# Designing a minibinder against translation initiation factor IF-2

Target, IF-2 from Lactobacillales (possibly a single domain): MEGVKVTIVHSAVGAINESDVTLAEASNAFIVGFNVRPTPQARQQAEADDVEIRLHSIIYKVIEEMEEAMKGMLDPEFEEKVIGEAVIRETFKVSKVGTIGGFMVINGKVTRDSKVRVIRDGVVIYDGELASLKHYKDDVKEVTNGREGGLMIDGYNDIKMDDVIEAYVMEEIKR

Starting binder, 81 residues: PSLEEIRREFRERMLRQIPEAHERINERRRRLGRPPISGLIFIIQPGEGPEPVEPGEDTIEFDEETIELFRRLLEELRRSQ

Computed backbone of the complex, before any changes:
């Protein structure tokens, strides 16, 4: 099979910024990010310039992207779909159980089945699953925009005030 | 060797070398009094295109032997398709 040659044009530590998007456009390349987010400006530029950004929280997925590009068959069967954002307003430590983050949904919704990212100062510091989702005292399946809730993240207790919780699901691309 | 064996070797080498490079970058940052960074960016060009850019301070660098291995492994994957 010929016609696909994969080159790592650039690899670096850091957030995805506008210069990365410019380089990717000039190189007819796409960007794969591991535990990073594009800046708002970089996201806007990528949309305008038709530069694809793929985000992962598992390093072997990045390696798989390189393999798929080599095959000339980038078949994006699934993509992440952000369904909501919440801001941590307070935290409670529960002895021998973990840390509960009290949050307010500021966009969309947070669902019990969604995956979550903890974003601090514009950097994804954790990506995982919820251990619980509550509204008041009750376990619930979702908390919608403008409402408060409590969450625990499976395996992660370093939640702090003002952390942004980005809720997302993996959705199959229909094309 | 089978395509599965070649894919496994590629993954194993990448899983070893990327964290090693990441650590070297963060050690350099520490010496300069800078905080470590956990995020990684890869700009990947499928197909023919321009030469890779010159590395900067925080660029993940692969040695020539590793780059040649990338080329060989990717070529074998392509040929085995």
């Amino acid at each position: 099979m010929e016609g696909v040659k994969v080159t790592i044009v650039h690899s670096a530590v850091g957030a995805i910024n506008e210069s990365d998007v410019t380089l990717a456009e000039a190189s007819n390349a796409f960007i794969v990010g591991f535990n990073v987010r594009p800046t708002p400006q970089a996201r806007q530029q990528a949309e305008a310039d038709d530069v694809e950004i793929r985000l992962h929280s598992i390093i072997y997925k990045v390696i798989e992207e390189m393999e798929e590009a080599m095959k000339g068959m980038l078949d994006p069967e699934f993509e992440e779909k952000v369904i909501g954002e919440a801001v941590i307003r307070e935290t409670f430590k529960v002895s021998k159980v973990g840390t509960i983050g009290g949050f307010m949904v500021i966009n969309g919704k947070v669902t019990r089945d969604s995956k979550v990212r903890v974003i601090r100062d514009g950097v994804v510091i954790y990506d995982g699953e919820l251990a619980s989702l509550k509204h008041y005292k009750d376990d619930v399946k979702e908390v919608t925009n403008g409402r408060e809730g409590g969450l625990m993240i499976d395996g992660y207790n370093d939640i702090k005030m003002d952390d942004v919780i980005e809720a997302y699901v993996m959705e199959e691309i229909k094309r | 060797p089978s395509l599965e064996e070649i894919r496994r070797e590629f993954r194993e080498r990448m899983l070893r070398q990327i964290p090693e490079a990441h650590e070297r970058i963060n050690e350099r940052r520490r010496r300069l009094g800078r905080p470590p960074i956990s995020g990684l960016i890869f700009i990947i060009q499928p197909g023919e295109g321009p030469e890779p850019v010159e590395p900067g301070e925080d660029t993940i660098e692969f040695d020539e032997e590793t780059i040649e291995l990338f080329r060989r492994l990717l070529e074998e994957l392509r040929r085995s398709q």

## The site

In the starting model, the binder's strand (residues 40–46) forms backbone hydrogen bonds with target segments around Val9 and Val32. Its first helix lays Phe10, Met14, Leu15 and Ile18 against a target helix bearing Ile59, Tyr60, Ile63 and Met66, while binder Arg7 and Arg11 form salt bridges with target Glu67. A long loop and a second helix add further contacts.

All structures here, and all verdicts on whether binding rises, falls or holds, are computed rather than measured. Each step mutates the reference, meaning the best binder so far.

## The strand and its surroundings

Q: True or false: His22→Phe + Ile41→Met is predicted to outperform the starting design.

A: False, it is predicted to underperform. Binder His22 only grazes target Val13, whereas Ile41 hydrogen-bonds to the backbone of target Ala12 and packs against Gly14, Ala15 and Ile16. The variant cannot be placed reliably, so its contacts offer no explanation. The starting design remains the reference.

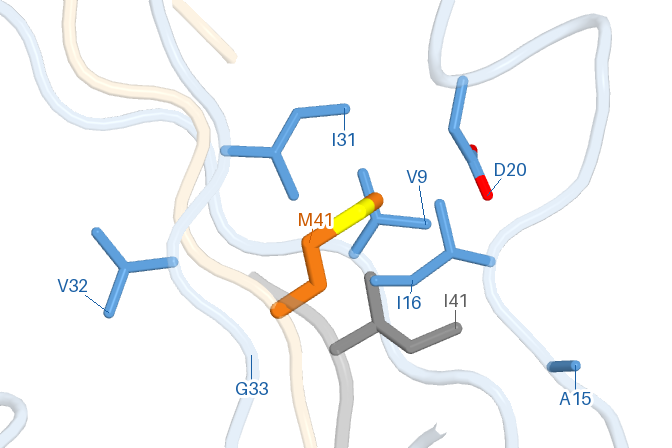
Ile41→Met near target Val9, Ala15, Ile16 and Asp20, with the old side chain gray, the new one orange and target residues blue. These views use one predicted model apiece and draw its polar contacts as dashes; a bond that most other predictions lack is treated as absent in the text.

Q: Quick check on Arg29→Asn + Ser38→Pro + Ile41→Thr: predicted gain, loss or wash?

A: A large gain, and this becomes the reference. The binder shifts: Thr41 hydrogen-bonds to the backbone of target Val9 instead of Ala12 and packs against Val9 and Ile16. Binder Ile25 and Ile37 trade target Val13 for His10. Position 29 makes no lasting contact before or after, and position 38 only brushes the target. Threonine keeps isoleucine's strand-friendly branching in a smaller, more polar form, which may suit the new alignment, but no mutation can be credited alone.

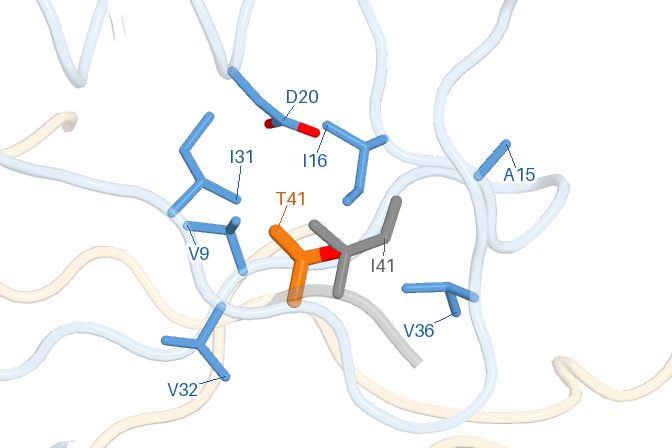
Ile41→Thr among target Val9, Ala15, Ile16, Asp20 and Val32.

Q: What is the expected affinity change for Ile44→Trp + Pro46→Trp + Phe70→Val?

A: A decrease, so the reference stays. Binder Trp44 reaches target Val4, Met66 and Met70 while giving up Val32, and Trp46 packs against Val4, Met70 and Met73, where proline made only glancing contacts. Binder Val70, however, loses phenylalanine's contacts with target Val6 and Met70, touching Val4 instead. Binder Thr41 also lets go of target Val9. Added bulk may disturb the strand's fit, or the loss of Phe70 may be responsible.

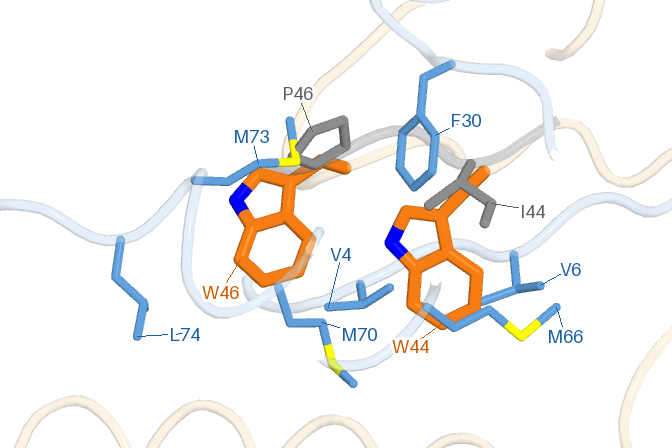
Ile44→Trp + Pro46→Trp beside target Val4, Val6, Phe30, Met70 and Met73.

## The long loop and the strand

Q: Suppose Pro52→Glu is present. Is the binder predicted to be poorer?

A: No, about as good as before, and the reference is unchanged. Binder Pro52 rests on target Thr7 and Leu23, while glutamate finds no stable partner. The salt bridge from binder Glu51 to target Lys5 also disappears. These loop contacts apparently contribute little.

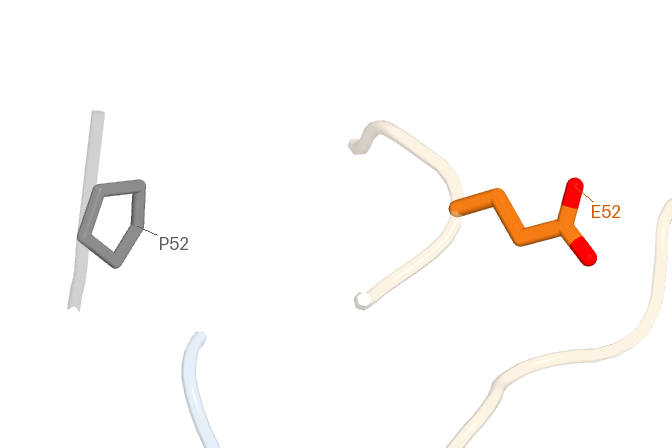
Pro52→Glu, with the old binder overlaid on the new pose and no target residue near enough to draw.

Q: True or false: Pro52→Ser is predicted to outperform the reference.

A: False, the two would about tie, so the reference stays. Serine likewise gives up the packing on target Thr7 and Leu23. With both a small polar residue and an acidic one tolerated, this position seems not to need proline's ring.

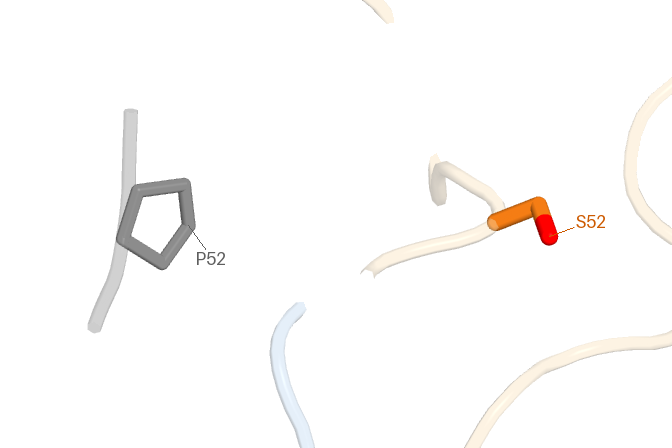
Pro52→Ser, with the old binder overlaid on the new pose and no target residue within drawing range.

Q: Is Phe42→Ile a predicted gain, loss or wash?

A: A gain, and it is carried forward. Binder Phe42 packs against target Ile8, Val32, Val62 and Met66. Isoleucine retains only Met66, along with the backbone hydrogen bond to Val32. Elsewhere, binder Met14 regains target Met66, though some other packing is lost. The contacts alone do not explain the improvement. A medium-sized, β-branched side chain may favor the strand conformation and leave room for its neighbors.

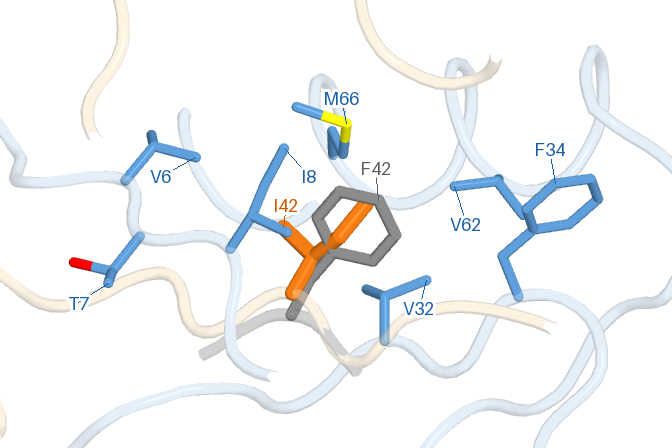
Phe42→Ile among target Ile8, Val32, Phe34, Val62 and Met66.

Q: What affinity change is expected for Gly39→Asp?

A: A large decrease, and the mutation is dropped. Binder Gly39 sits just before the strand, lightly touching target Phe34, Asn35 and Val36. No dependable pose emerges for the variant. Plausibly the spot has no room for a charged side chain, or needs backbone angles that glycine adopts most easily.

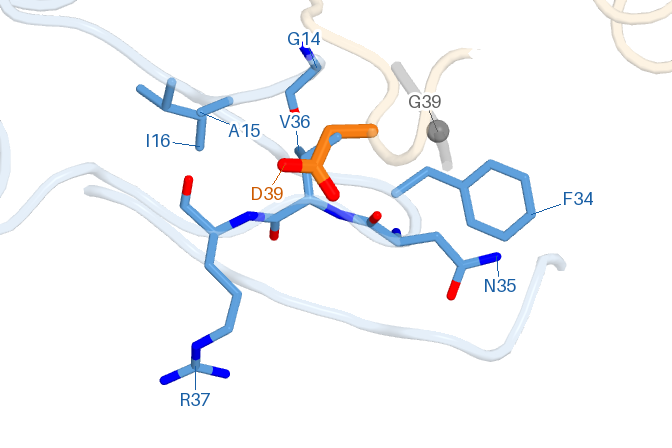
Gly39→Asp overlaid on the reference pose, near target Gly14, Phe34, Asn35 and Val36.

Q: Suppose Pro52→Glu + Ile67→Pro is present. Is the binder predicted to be poorer?

A: No, better, and both mutations join the reference. Binder Pro52 has no persistent contact by now, whereas Glu52 packs against target Leu23. Position 67, in the second helix, has no steady contact in either form, but binder Leu73 newly reaches target Met70. Proline may adjust how that helix sits. Glu52 alone was neutral in an earlier reference, which hints at Pro67 or the combination without settling the matter.

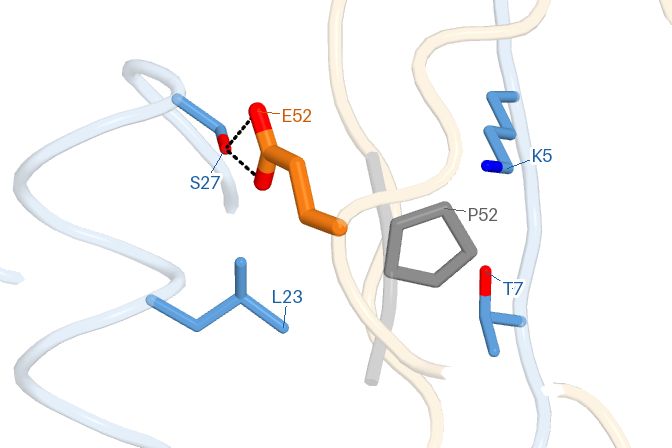
Pro52→Glu near target Lys5, Thr7, Leu23 and Ser27.

## Where helices, loop and strand meet the target

Q: True or false: Phe10→Met + Phe62→Pro is predicted to outperform the reference.

A: False, it would underperform badly and is set aside. Binder Phe10 covers target Ile63 and Met66, and Phe62 in the loop covers target Val6 and Ile8. The variant has no trustworthy pose. Removing aromatic rings from two hydrophobic patches is a likely cause, though their shares cannot be separated.

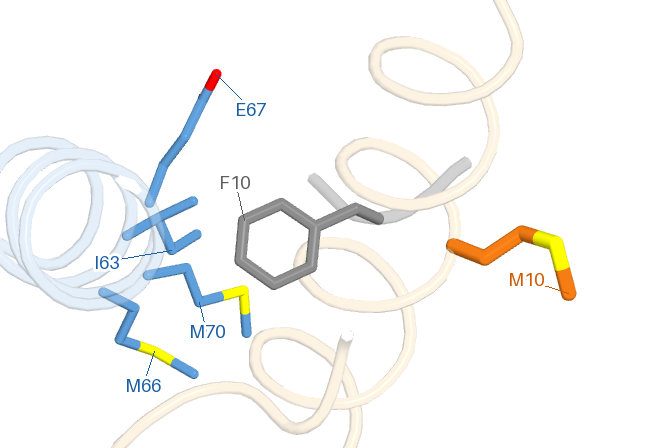
Phe10→Met overlaid on the reference pose, facing target Ile63, Met66, Glu67 and Met70.

Q: Quick check on Glu51→Trp: predicted gain, loss or wash?

A: A large loss, so Glu51 stays. This binder loop residue only skims target Lys5, while tryptophan packs onto Val6. Binder Ile44 then loses target Val6 and Ala69, and Ile42 loses Met66, although the strand picks up Asp20, Ala24 and Phe30. The large ring seems to compete with the strand for Val6 and unsettle its packing.

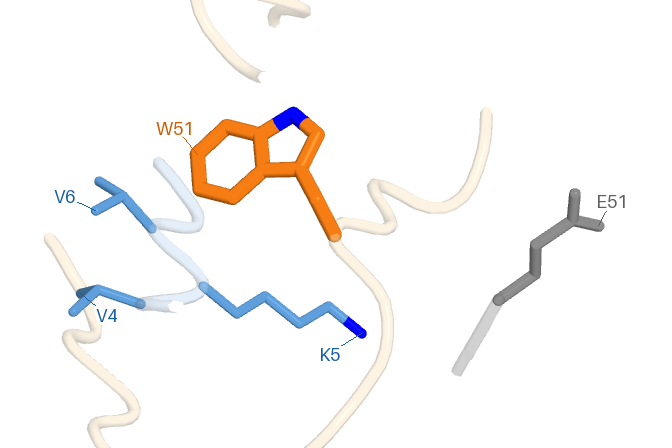
Glu51→Trp near target Val4, Lys5 and Val6, with the old binder overlaid on the new pose.

Q: What is the expected affinity change for Ile42→Trp + Glu48→Lys + Phe70→Thr?

A: A large decrease, and none is kept. In the reference, binder Ile42 contacts target Val32 and Met66, Glu48 grazes target Glu2, and Phe70 covers target Val6 and Met70. The variant's placement is uncertain. Tryptophan may crowd a site where isoleucine beat phenylalanine, and threonine offers much less hydrophobic surface than Phe70, but neither is tested alone.

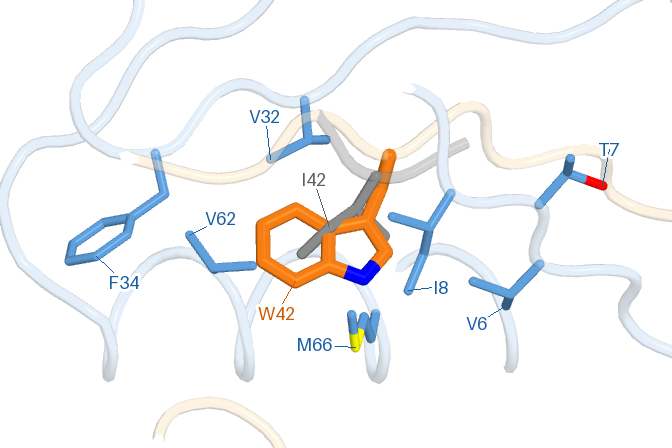
Ile42→Trp among target Ile8, Val32, Phe34, Val62 and Met66.

Q: Suppose Leu77→Ala is present. Is the binder predicted to be poorer?

A: Yes, much poorer, so Leu77 stays. From the second helix, this binder residue packs against target Lys71, presumably along its hydrocarbon stem. Alanine merely brushes target Leu74. Farther away, binder Arg7 loses its packing on target Glu67, and binder Glu57 its hydrogen bond to target His10. Leucine's reach probably helps brace the helix against the target.

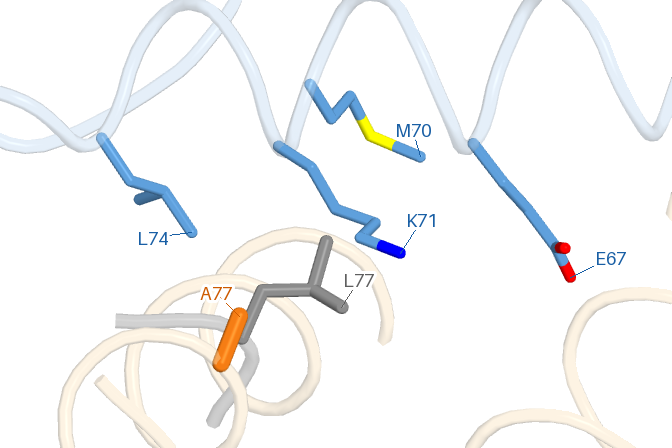
Leu77→Ala beside target Glu67, Met70, Lys71 and Leu74.

Q: True or false: Ile18→Tyr is predicted to outperform the reference.

A: False, it would fall far short and is discarded. Binder Ile18, in the first helix, packs against target Ile59. The tyrosine variant yields no reliable pose, so the reason is tentative: a long ring with a polar tip may fit this compact aliphatic contact poorly.

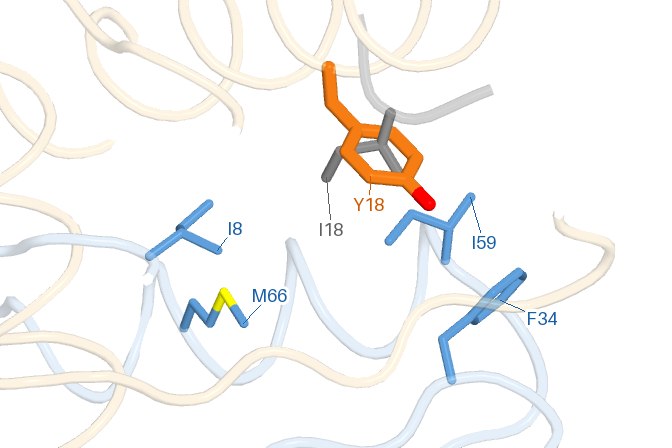
Ile18→Tyr near target Ile8, Phe34, Ile59 and Met66.

Q: Is Arg7→His + Leu40→Phe a predicted gain, loss or wash?

A: A large loss, leaving the reference in place. Binder Arg7 forms a salt bridge with target Glu67, while Leu40 packs on target Ile8 and hydrogen-bonds to the Phe34 backbone. The variant cannot be positioned with confidence. Histidine is shorter and mostly uncharged, and phenylalanine may crowd the start of the strand. Either could account for the result.

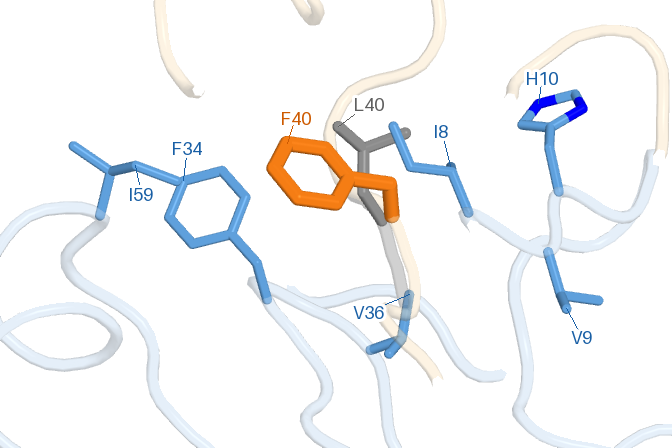
Leu40→Phe among target Ile8, His10, Phe34, Val36 and Ile59.

Q: What affinity change is expected for Phe10→Tyr + Ile25→Ala + Phe62→Ile?

A: A large decrease, so all are dropped. Binder Tyr10 hydrogen-bonds to the backbone of target Ile63 and Glu67 and adds packing on Glu67 and Met70, but leaves Met66. Binder Ala25 still touches target His10, while Ile62 keeps target Ile8 and loses Val6. The loop also gives up binder Glu57's bond to target His10 and Thr59's contact with target Thr7. The new hydrogen bonds may not repay the lost hydrophobic cover.

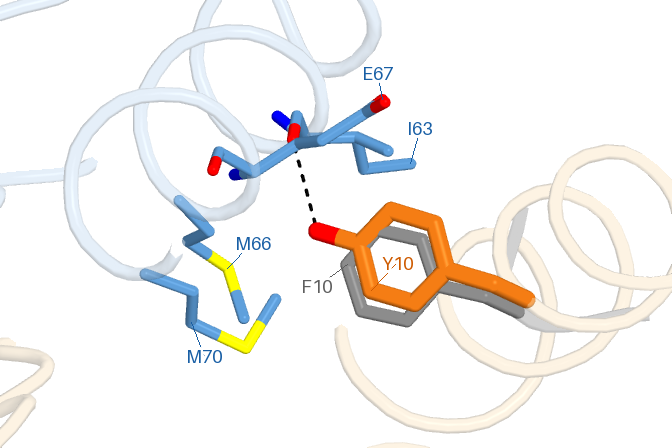
Phe10→Tyr facing target Ile63, Met66, Glu67 and Met70.

Q: Suppose Glu52→Lys + Phe62→Tyr is present. Is the binder predicted to be poorer?

A: Yes, much poorer, and the reference stands. Binder Lys52 loses glutamate's contact with target Leu23, while Tyr62 keeps phenylalanine's contacts with target Val6 and Ile8. So small a change in contacts hardly explains the drop. Burying a hydroxyl on that nonpolar patch could be costly, as could reversing the charge at position 52.

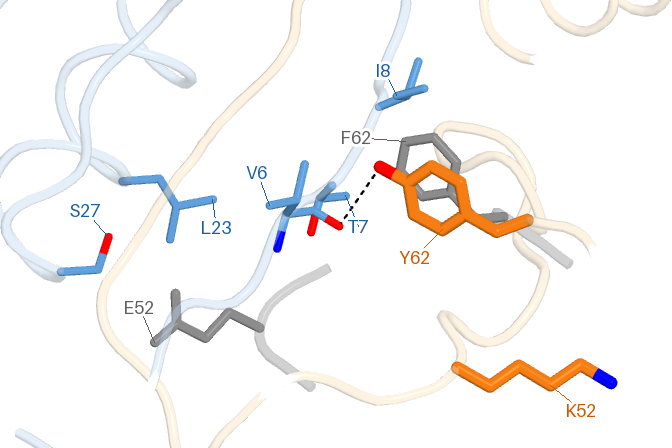
Glu52→Lys + Phe62→Tyr near target Val6, Thr7, Ile8, Leu23 and Ser27.

Q: True or false: Ile18→Gly + Ile42→Ala is predicted to outperform the reference.

A: False, it would underperform by a wide margin and is not kept. Binder Ile18 and Ile42 pack against target Ile59 and Met66, respectively, and the variant has no convincing pose. Trimming both probably leaves hydrophobic gaps, and glycine may also loosen the first helix.

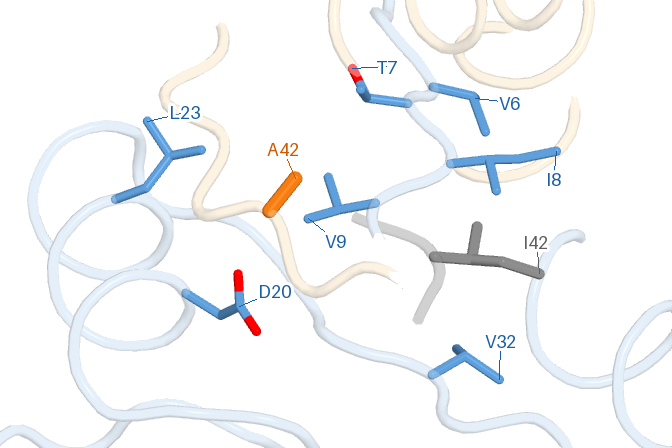
Ile42→Ala overlaid on the reference pose, near target Val6, Ile8, Val9 and Val32.

Q: Quick check on Glu57→Pro: predicted gain, loss or wash?

A: A wash, so Glu57 is retained. Its backbone hydrogen-bonds to target His10, which proline only grazes. That bond in the binder's loop appears dispensable.

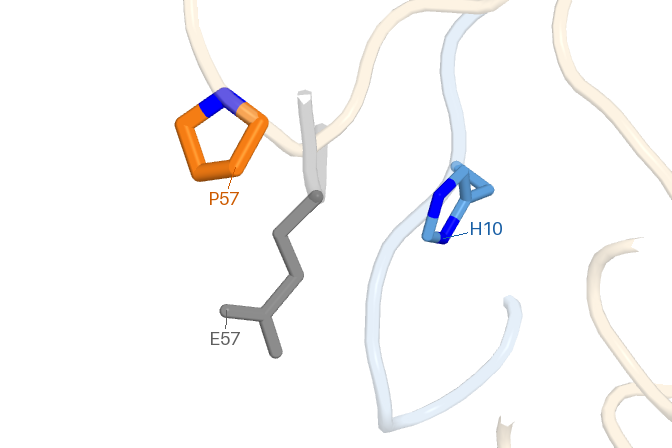
Glu57→Pro beside target His10.

## What the target wants

The best design carries Arg29→Asn + Ser38→Pro + Ile41→Thr + Phe42→Ile + Pro52→Glu + Ile67→Pro. It is predicted to bind far better than the start, and its modelled interface is confident.

Final binder: PSLEEIRREFRERMLRQIPEAHERINERNRRLGRPPIPGLTIIIQPGEGPEEVEPGEDTIEFDEETPELFRRLLEELRRSQ

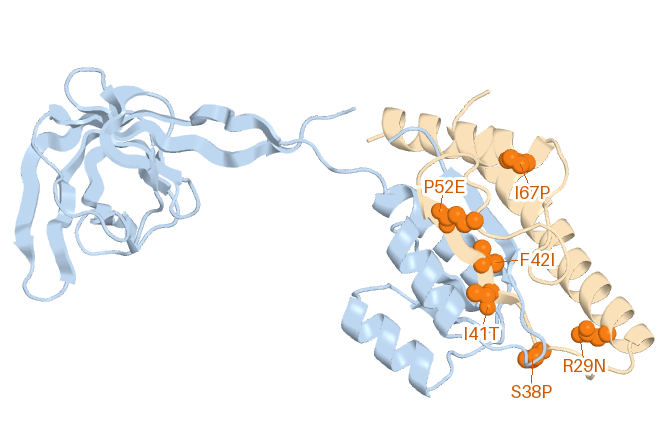
The whole final complex, with the target pale blue, the binder pale orange and side chains that differ from the start as orange spheres.

The predictions favor a binder strand that pairs with the target backbone on both sides, using modestly sized side chains: Leu40 on target Ile8, Thr41 on Val9 and Ile16, Ile42 on Met66, and Ile44 on Val6, Met66 and Ala69. Just before the strand, they favor glycine over aspartate at position 39.

Around the strand, they favor hydrophobic cover: binder Ile18 on target Ile59, Leu77 against Lys71, Phe10 on Ile63 and Met66, Phe62 on Val6 and Ile8, and Phe70 on Val6 and Met70. Binder Arg7 and Arg11 complement target Glu67. The evidence for the phenylalanines and Arg7 comes only from combined mutations, as does that for Thr41, and Arg11 is never varied.

Binder loop positions 52 and 57 tolerate some change. Elsewhere, the predictions argue against large aromatics at positions 18, 42 and 51 and against shortening Leu77. A new contact is worth little if it disturbs the strand or its hydrophobic surroundings.